Reading an antibody interface on RepA, one side chain at a time

A tyrosine on a helix of RepA, a replication-associated protein from Streptococcus, offers an antibody both a ring to lean on and a hydroxyl to hydrogen bond with. Around it lies a largely polar, charged surface, and this site is our target. Every structure and outcome here is a computational prediction, with no experiment behind it.

The target sequence: MDYCDDYYYYLPKALLFEEEYRDLSPYAIIFYILLLSKKEEAVEMGWVDDDGEIYLAYTREELAGMFGFSTSRITNLKYRLQIADLITVYKHNPLLHQPDRIYVKEL

The starting antibody Fv: VH: QVQLQESGPGLVKPSQTLSLTCSFSGFSLSADGTDAGWIRQPSGKGLEWLAHIYWRDSKRYNPSLKSRLTISKDTSKNQVSLKITSVTAADTAVYFCAHGDEDSGLYAYWGQGTLVTVSS VL: DIQMTQSTSSLSASVGDRVTITCRASQSINNALNWYQQKPGKAVKLLIYYADELQSGVPSRFSGSGSGTDYTLTISSLQQEDFATYFCQQDRRYPLTFGQGTKLEIK

Here is the predicted structure of the unmutated complex.
Amino acid sequence: MDYCDDYYYYLPKALLFEEEYRDLSPYAIIFYILLLSKKEEAVEMGWVDDDGEIYLAYTREELAGMFGFSTSRITNLKYRLQIADLITVYKHNPLLHQPDRIYVKEL
Amino acid sequence: QVQLQESGPGLVKPSQTLSLTCSFSGFSLSADGTDAGWIRQPSGKGLEWLAHIYWRDSKRYNPSLKSRLTISKDTSKNQVSLKITSVTAADTAVYFCAHGDEDSGLYAYWGQGTLVTVSS
Amino acid sequence: DIQMTQSTSSLSASVGDRVTITCRASQSINNALNWYQQKPGKAVKLLIYYADELQSGVPSRFSGSGSGTDYTLTISSLQQEDFATYFCQQDRRYPLTFGQGTKLEIK
């Protein structure tokens, strides 16, 4: 499913009107939409697990740079989206220096 | 610098309504993504979450207090309030307000607390 | 409701010690676990959110770990100012709930 085109990101109406999402801040909504838009790039990067599920493997610093947020903002937004069940983050062993895997739920 | 200050009656008689106010400074409650909550602690005991209010005025309450709780905010005064109806001695506690922002956890900043005693 | 249990109510330690404090949830909370420090006469301080994210301004000797139902707060080298009561708290599901607290005392 396409979540953007060359000129627009698509905003699922559920994020604004469903009770389970209406407490999300504008930053959290924007961050989720931007993460959704990265799933096509993730496929090109080979970020597909053994079950065929697409994940994002950007570092916190990469996400901060991409979206113009501070790293603290990225951390908190990941936290808020997980509480809302819009993403699932699997943490990696820090000794392996691998970024977390972010699975983005489609609405 | 964010500061929170609880204000309350100190002493309340049983069956009355307890009213608490949290005043914020160094921070605006009208800012996007801001929210606040109330937590209490009876003497020598643990923390009990009471209520939370989100920036778009959505509210969550501890069901163990049923419908006795009302949380509200007044952005023009930069204040959040809590009311507890039909108080008993079990409502004697130190009451805290707390809040978080977009760059922190949910309750990153707390007031120092205000003691409320329910006594005949 | 999700019950949070801190099995140790009081703990004695010396300056310089490594201290661990444990917290167990009655069901999986998917890292929605926060740690707080409480000292008499002072505002409660958030130390760790989302199981292992260090709050801004908190010393790096504090760290969090765990997953599922079992979580720990570690102080790598105890300092004089760390003697306090420590609470865990989950924000996976309402109502938000706290552990009973672990008081850390000078040996």

Antibody residues are marked HC (heavy chain) or LC (light chain), and numbering runs sequentially along each chain. Each round makes a substitution in the parent, the best design so far, and only improvements are carried forward.

Round 1 tries LC Y50L. The tyrosine, in CDR-L2, rests against target Y79, Q82 and K91 and hydrogen bonds to Q82. Grafting this onto the parent is predicted to loosen its grip. The variant has no reliable modelled pose, but leucine plausibly lacks the broad ring and hydroxyl these contacts use.

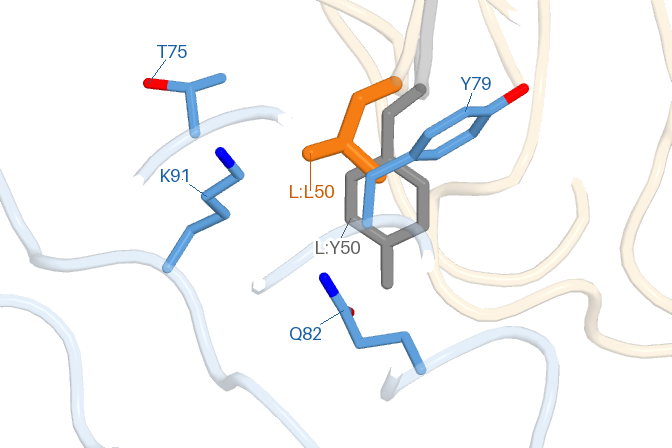
LC Y50L, with the old side chain in gray, the new one in orange and target T75, Y79, Q82 and K91 in blue. The close-ups each come from a single predicted structure, whose polar contacts are dashed; the text goes by what most predictions agree on, which may be fewer bonds.

Round 2 makes HC L106D, at a CDR-H3 leucine that only grazes target Y79 and R80. Incorporating it is expected to reduce affinity. The new contacts are uncertain. Aspartate might seem a natural partner for R80, but shedding its water beside Y79 may cost more than any pairing returns.

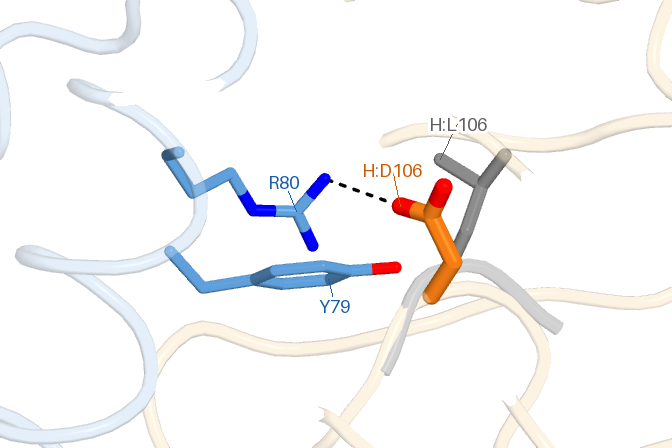
HC L106D beside target Y79 and R80.

Round 3 tests HC D103G. This CDR-H3 aspartate lies against target R73 and forms a salt bridge with it. With glycine, the binder is predicted to grip far worse. No dependable pose emerges, though losing the charge pair and making the loop floppier are both likely costs.

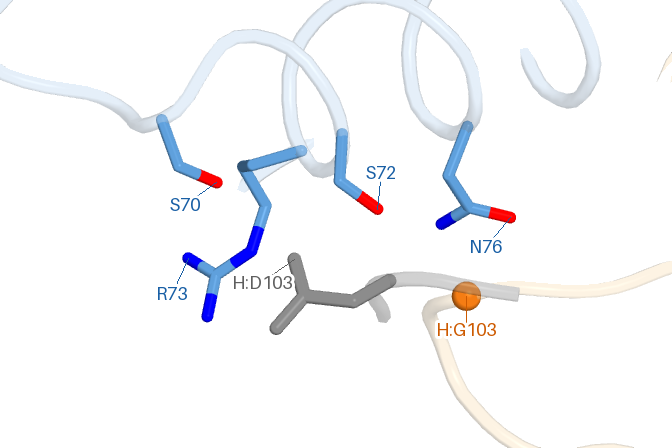
HC D103G near target S70, S72, R73 and N76.

Round 4 brings HC Y54F to CDR-H2, where the tyrosine sits against target D23. Think of it as neutral for predicted binding. Phenylalanine keeps the contact, suggesting that the hydroxyl is dispensable. Elsewhere, LC Y49 loses touch with target T75.

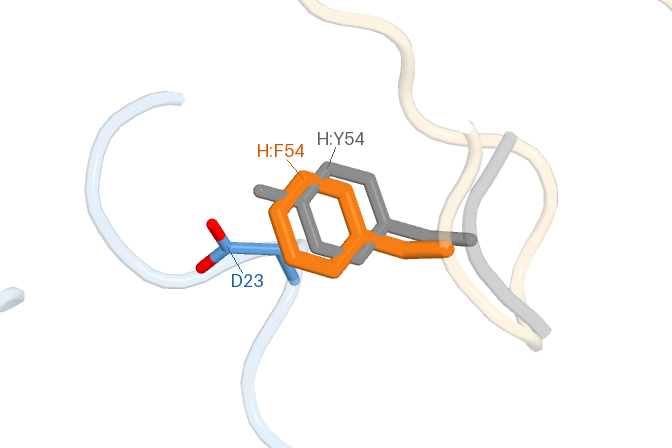
HC Y54F next to target D23.

Round 5 tries LC A32I, at a CDR-L1 alanine with no consistent target contact. Grafting it onto the parent improves the modelled grip, so it is kept. Isoleucine reaches target Y79 and Q82, probably filling space that alanine leaves empty. LC R93 also gains a salt bridge to target D85, while HC D101 loses a backbone hydrogen bond to target N76.

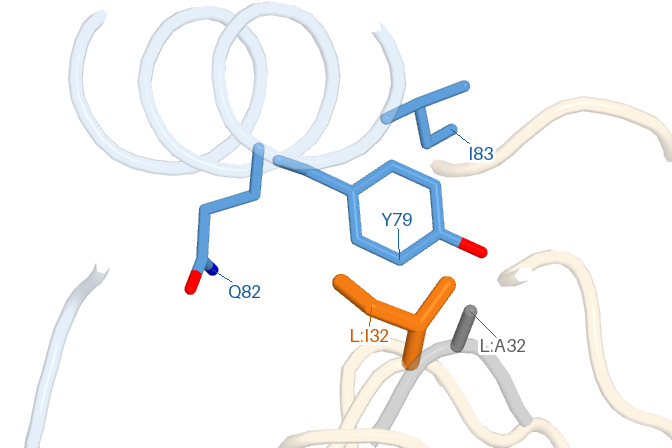
LC A32I with target Y79, Q82 and I83.

Round 6 makes LC D91E in CDR-L3, where the aspartate touches target Y79 and hydrogen bonds to it. Incorporating it leaves predicted affinity about the same, and the parent stands. Glutamate retains those interactions and reaches target I83. The HC gains contacts with target L77 and S72, but LC Y50 loses target T75, so the changes may cancel.

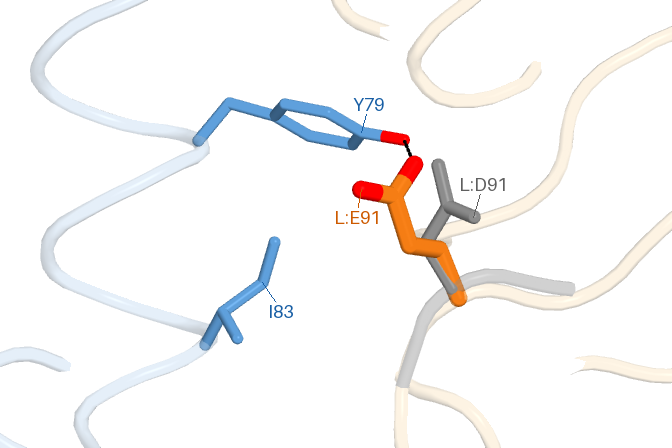
LC D91E beside target Y79 and I83.

Round 7 tests LC R92E. The arginine forms a salt bridge with target D85 and a hydrogen bond to the backbone of target Q82. With the charge reversed, the binder is expected to grip far worse. Glutamate finds no lasting contact, the pose shifts, and LC R93 loses its own bridge to D85. Repulsion between the acids is a likely cause.

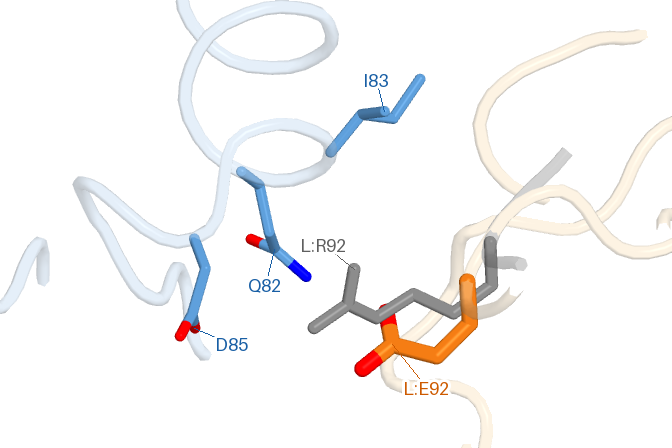
LC R92E near target Q82, I83 and D85.

Round 8 tries LC Y50R. In the current parent, the tyrosine lies against target T75 and Y79 and hydrogen bonds to Q82. Think of this as a large downgrade to predicted binding. The complex cannot be placed with confidence. Since leucine also falls short, the position seems to prefer tyrosine's shape, and a positive charge near target K91 may add a penalty.

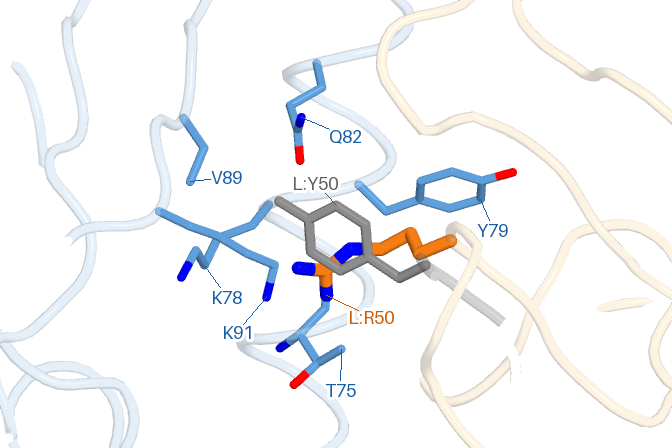
LC Y50R among target T75, K78, Y79, Q82, V89 and K91.

Round 9 makes HC D35I, replacing a CDR-H1 aspartate that forms a salt bridge with target R80. Grafting it onto the parent tightens the predicted grip, and it is carried forward. Isoleucine has no stable target contact itself, but R80 gains a backbone hydrogen bond with HC G33 and packing from HC L106. That arrangement may be worth more than a salt bridge whose partners must give up water to meet.

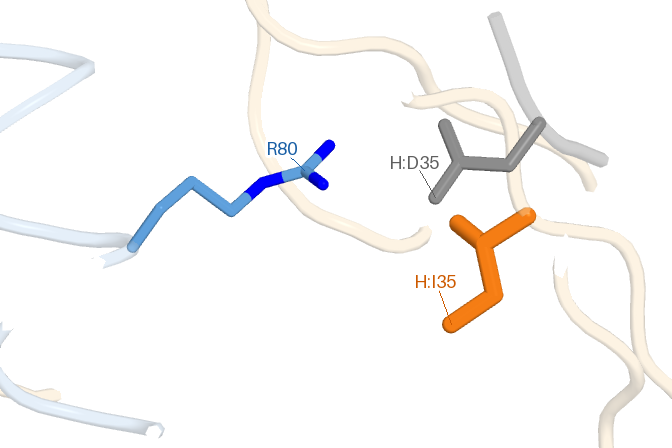
HC D35I and target R80.

Round 10 tests the reversion LC I32A. The isoleucine now touches target Y79, Q82 and I83. Incorporating alanine is predicted to reduce affinity, so isoleucine stays. Alanine only brushes Q82, LC N34 and D91 lose their hydrogen bonds to Y79, and HC L106 comes away from target R80. New contacts with target R22 and S72 apparently cannot compensate, suggesting that the larger side chain helps seat Y79 among its partners.

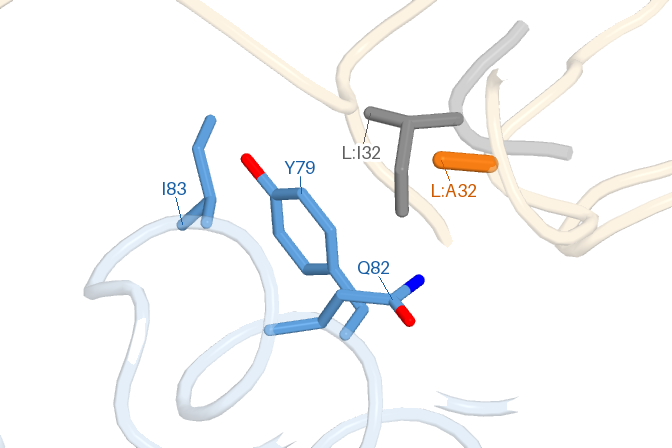
LC I32A with target Y79, Q82 and I83.

Round 11 brings HC R60H to CDR-H2, where the arginine forms a salt bridge with target D23. With histidine, the binder is predicted to grip better and becomes the parent. Histidine hydrogen bonds to D23, HC S58 meets target R22, and LC D52 and E53 gain contacts with target K91. A close approach of like charges between HC R56 and target R22 also disappears, so reduced repulsion may contribute.

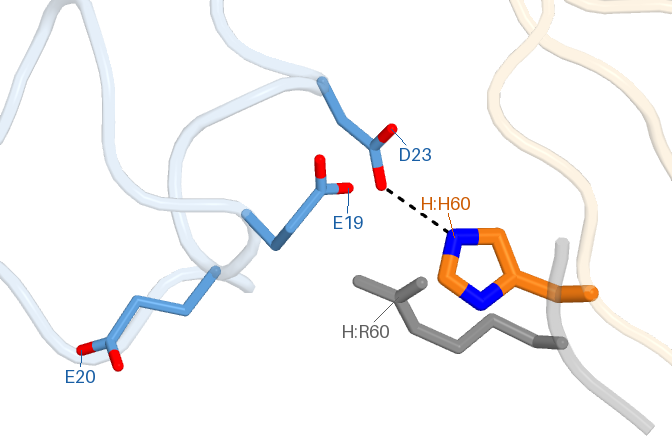
HC R60H near target E19, E20 and D23.

Round 12 tries HC D32P, at a CDR-H1 aspartate resting against target P26. Think of it as neutral for computed binding. Proline only skims target S25 and P26, while HC S104 gains a backbone hydrogen bond to target N76. The acid seems to matter little here.

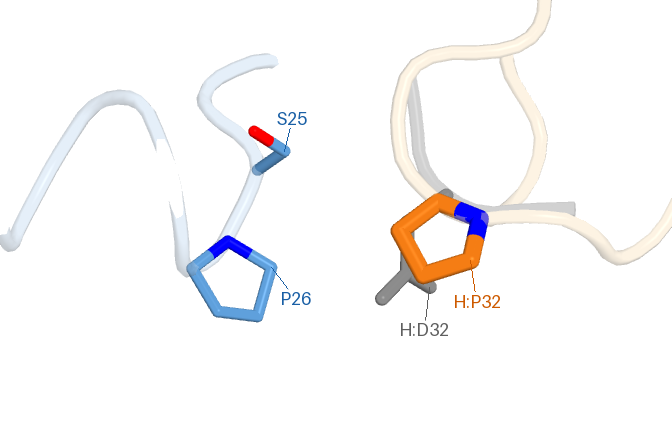
HC D32P beside target S25 and P26.

Round 13 makes LC R93G, at an arginine that pairs with target D85. Grafting it onto the parent leaves the modelled grip essentially unchanged. Glycine makes no persistent contact, but LC R92 now lies against target I83 and hydrogen bonds to its backbone, perhaps covering the loss.

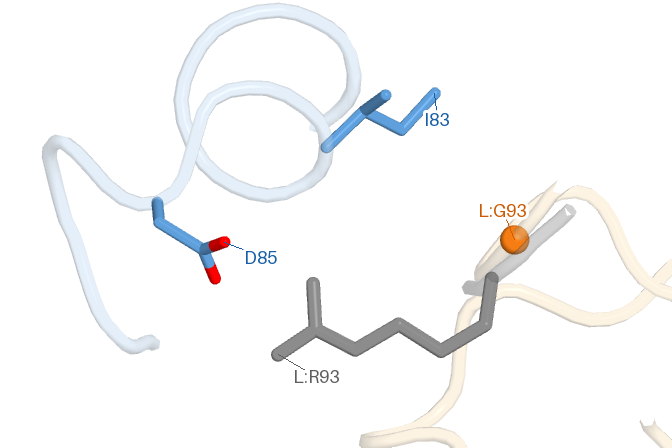
LC R93G with target I83 and D85.

Round 14 revisits LC D91E in the newer parent, where the aspartate still touches and hydrogen bonds to target Y79. Incorporating it now lowers predicted affinity. Glutamate again keeps Y79 and adds target I83, and hydrogen bonds form elsewhere. This time, however, HC L106 loses its packing against target Y79 and R80, as does HC E102 against target R73. The extra length may disturb how this parent sits.

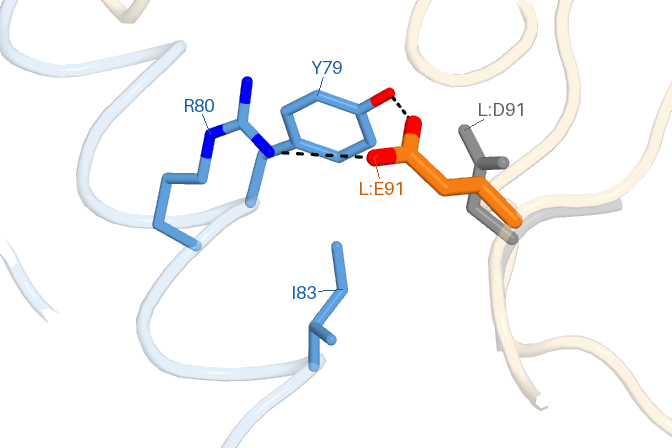
LC D91E near target Y79, R80 and I83.

Round 15 tests HC S104N, at a CDR-H3 serine in glancing contact with target N76. With asparagine, the binder is expected to grip about the same. The contact stays marginal, which may explain the indifference, and a new salt bridge between HC E102 and target R80 brings no evident benefit.

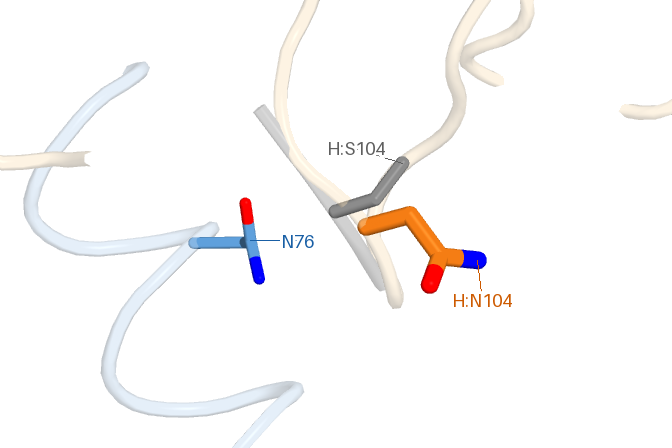
HC S104N next to target N76.

Round 16 tries LC D52E. This CDR-L2 aspartate nestles against target K91 and forms a salt bridge with it. Think of the substitution as a downgrade to predicted binding. Glutamate keeps the bridge but loses the packing. Despite some new hydrogen bonds, HC E102 comes away from target R73 and L77, and HC R56 again nears target R22. The shorter acid probably fits the spacing better.

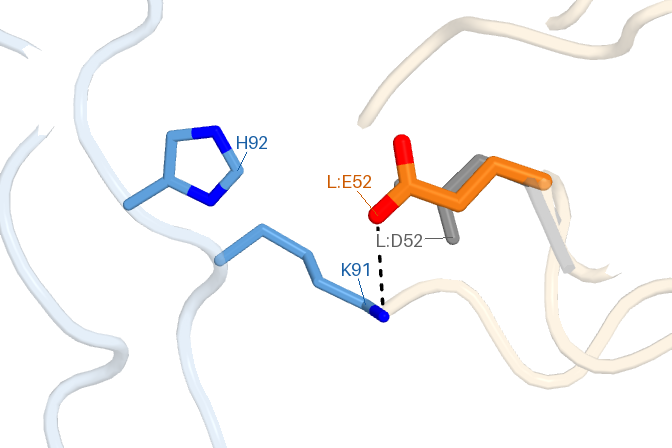
LC D52E beside target K91 and H92.

The best design is the parent from round 11, combining HC D35I/R60H with LC A32I. It is predicted to bind far better than the start, and its interface is modelled with confidence.

Its sequence: VH: QVQLQESGPGLVKPSQTLSLTCSFSGFSLSADGTIAGWIRQPSGKGLEWLAHIYWRDSKHYNPSLKSRLTISKDTSKNQVSLKITSVTAADTAVYFCAHGDEDSGLYAYWGQGTLVTVSS VL: DIQMTQSTSSLSASVGDRVTITCRASQSINNILNWYQQKPGKAVKLLIYYADELQSGVPSRFSGSGSGTDYTLTISSLQQEDFATYFCQQDRRYPLTFGQGTKLEIK

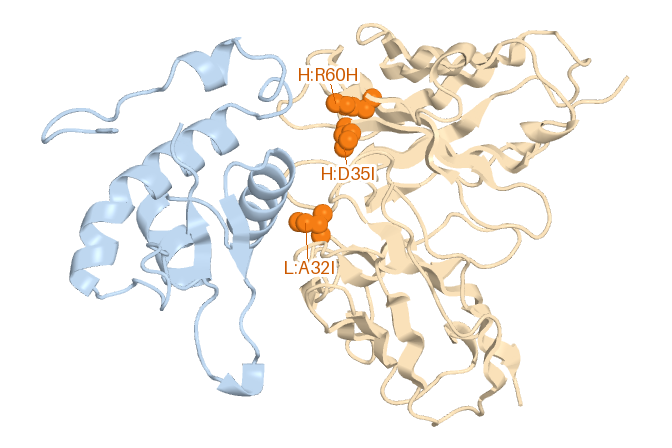
The final complex, with the target pale blue, the binder pale orange, and HC D35I/R60H and LC A32I as orange spheres.

For this target, the predictions favor a binder that surrounds Y79: tyrosine at LC 50, hydrophobic bulk at LC 32 and HC 106, and hydrogen bond partners at LC 34 and 91. Around that core they favor matched charges, with HC D103 facing target R73, LC R92 facing target D85 and LC D52 facing target K91. Some salt bridges are worth trading, since isoleucine at HC 35 and histidine at HC 60 are preferred to the charged originals. HC 32, 54 and 104 and LC 93 tolerate the substitutions tried.

The predictions argue against losing the ring at LC 50, shrinking LC 32, removing the acid at HC 103, or placing one at HC 106 or LC 92. Length also counts when the charge stays the same, so at LC 52 and 91 they favor keeping the shorter aspartate over glutamate.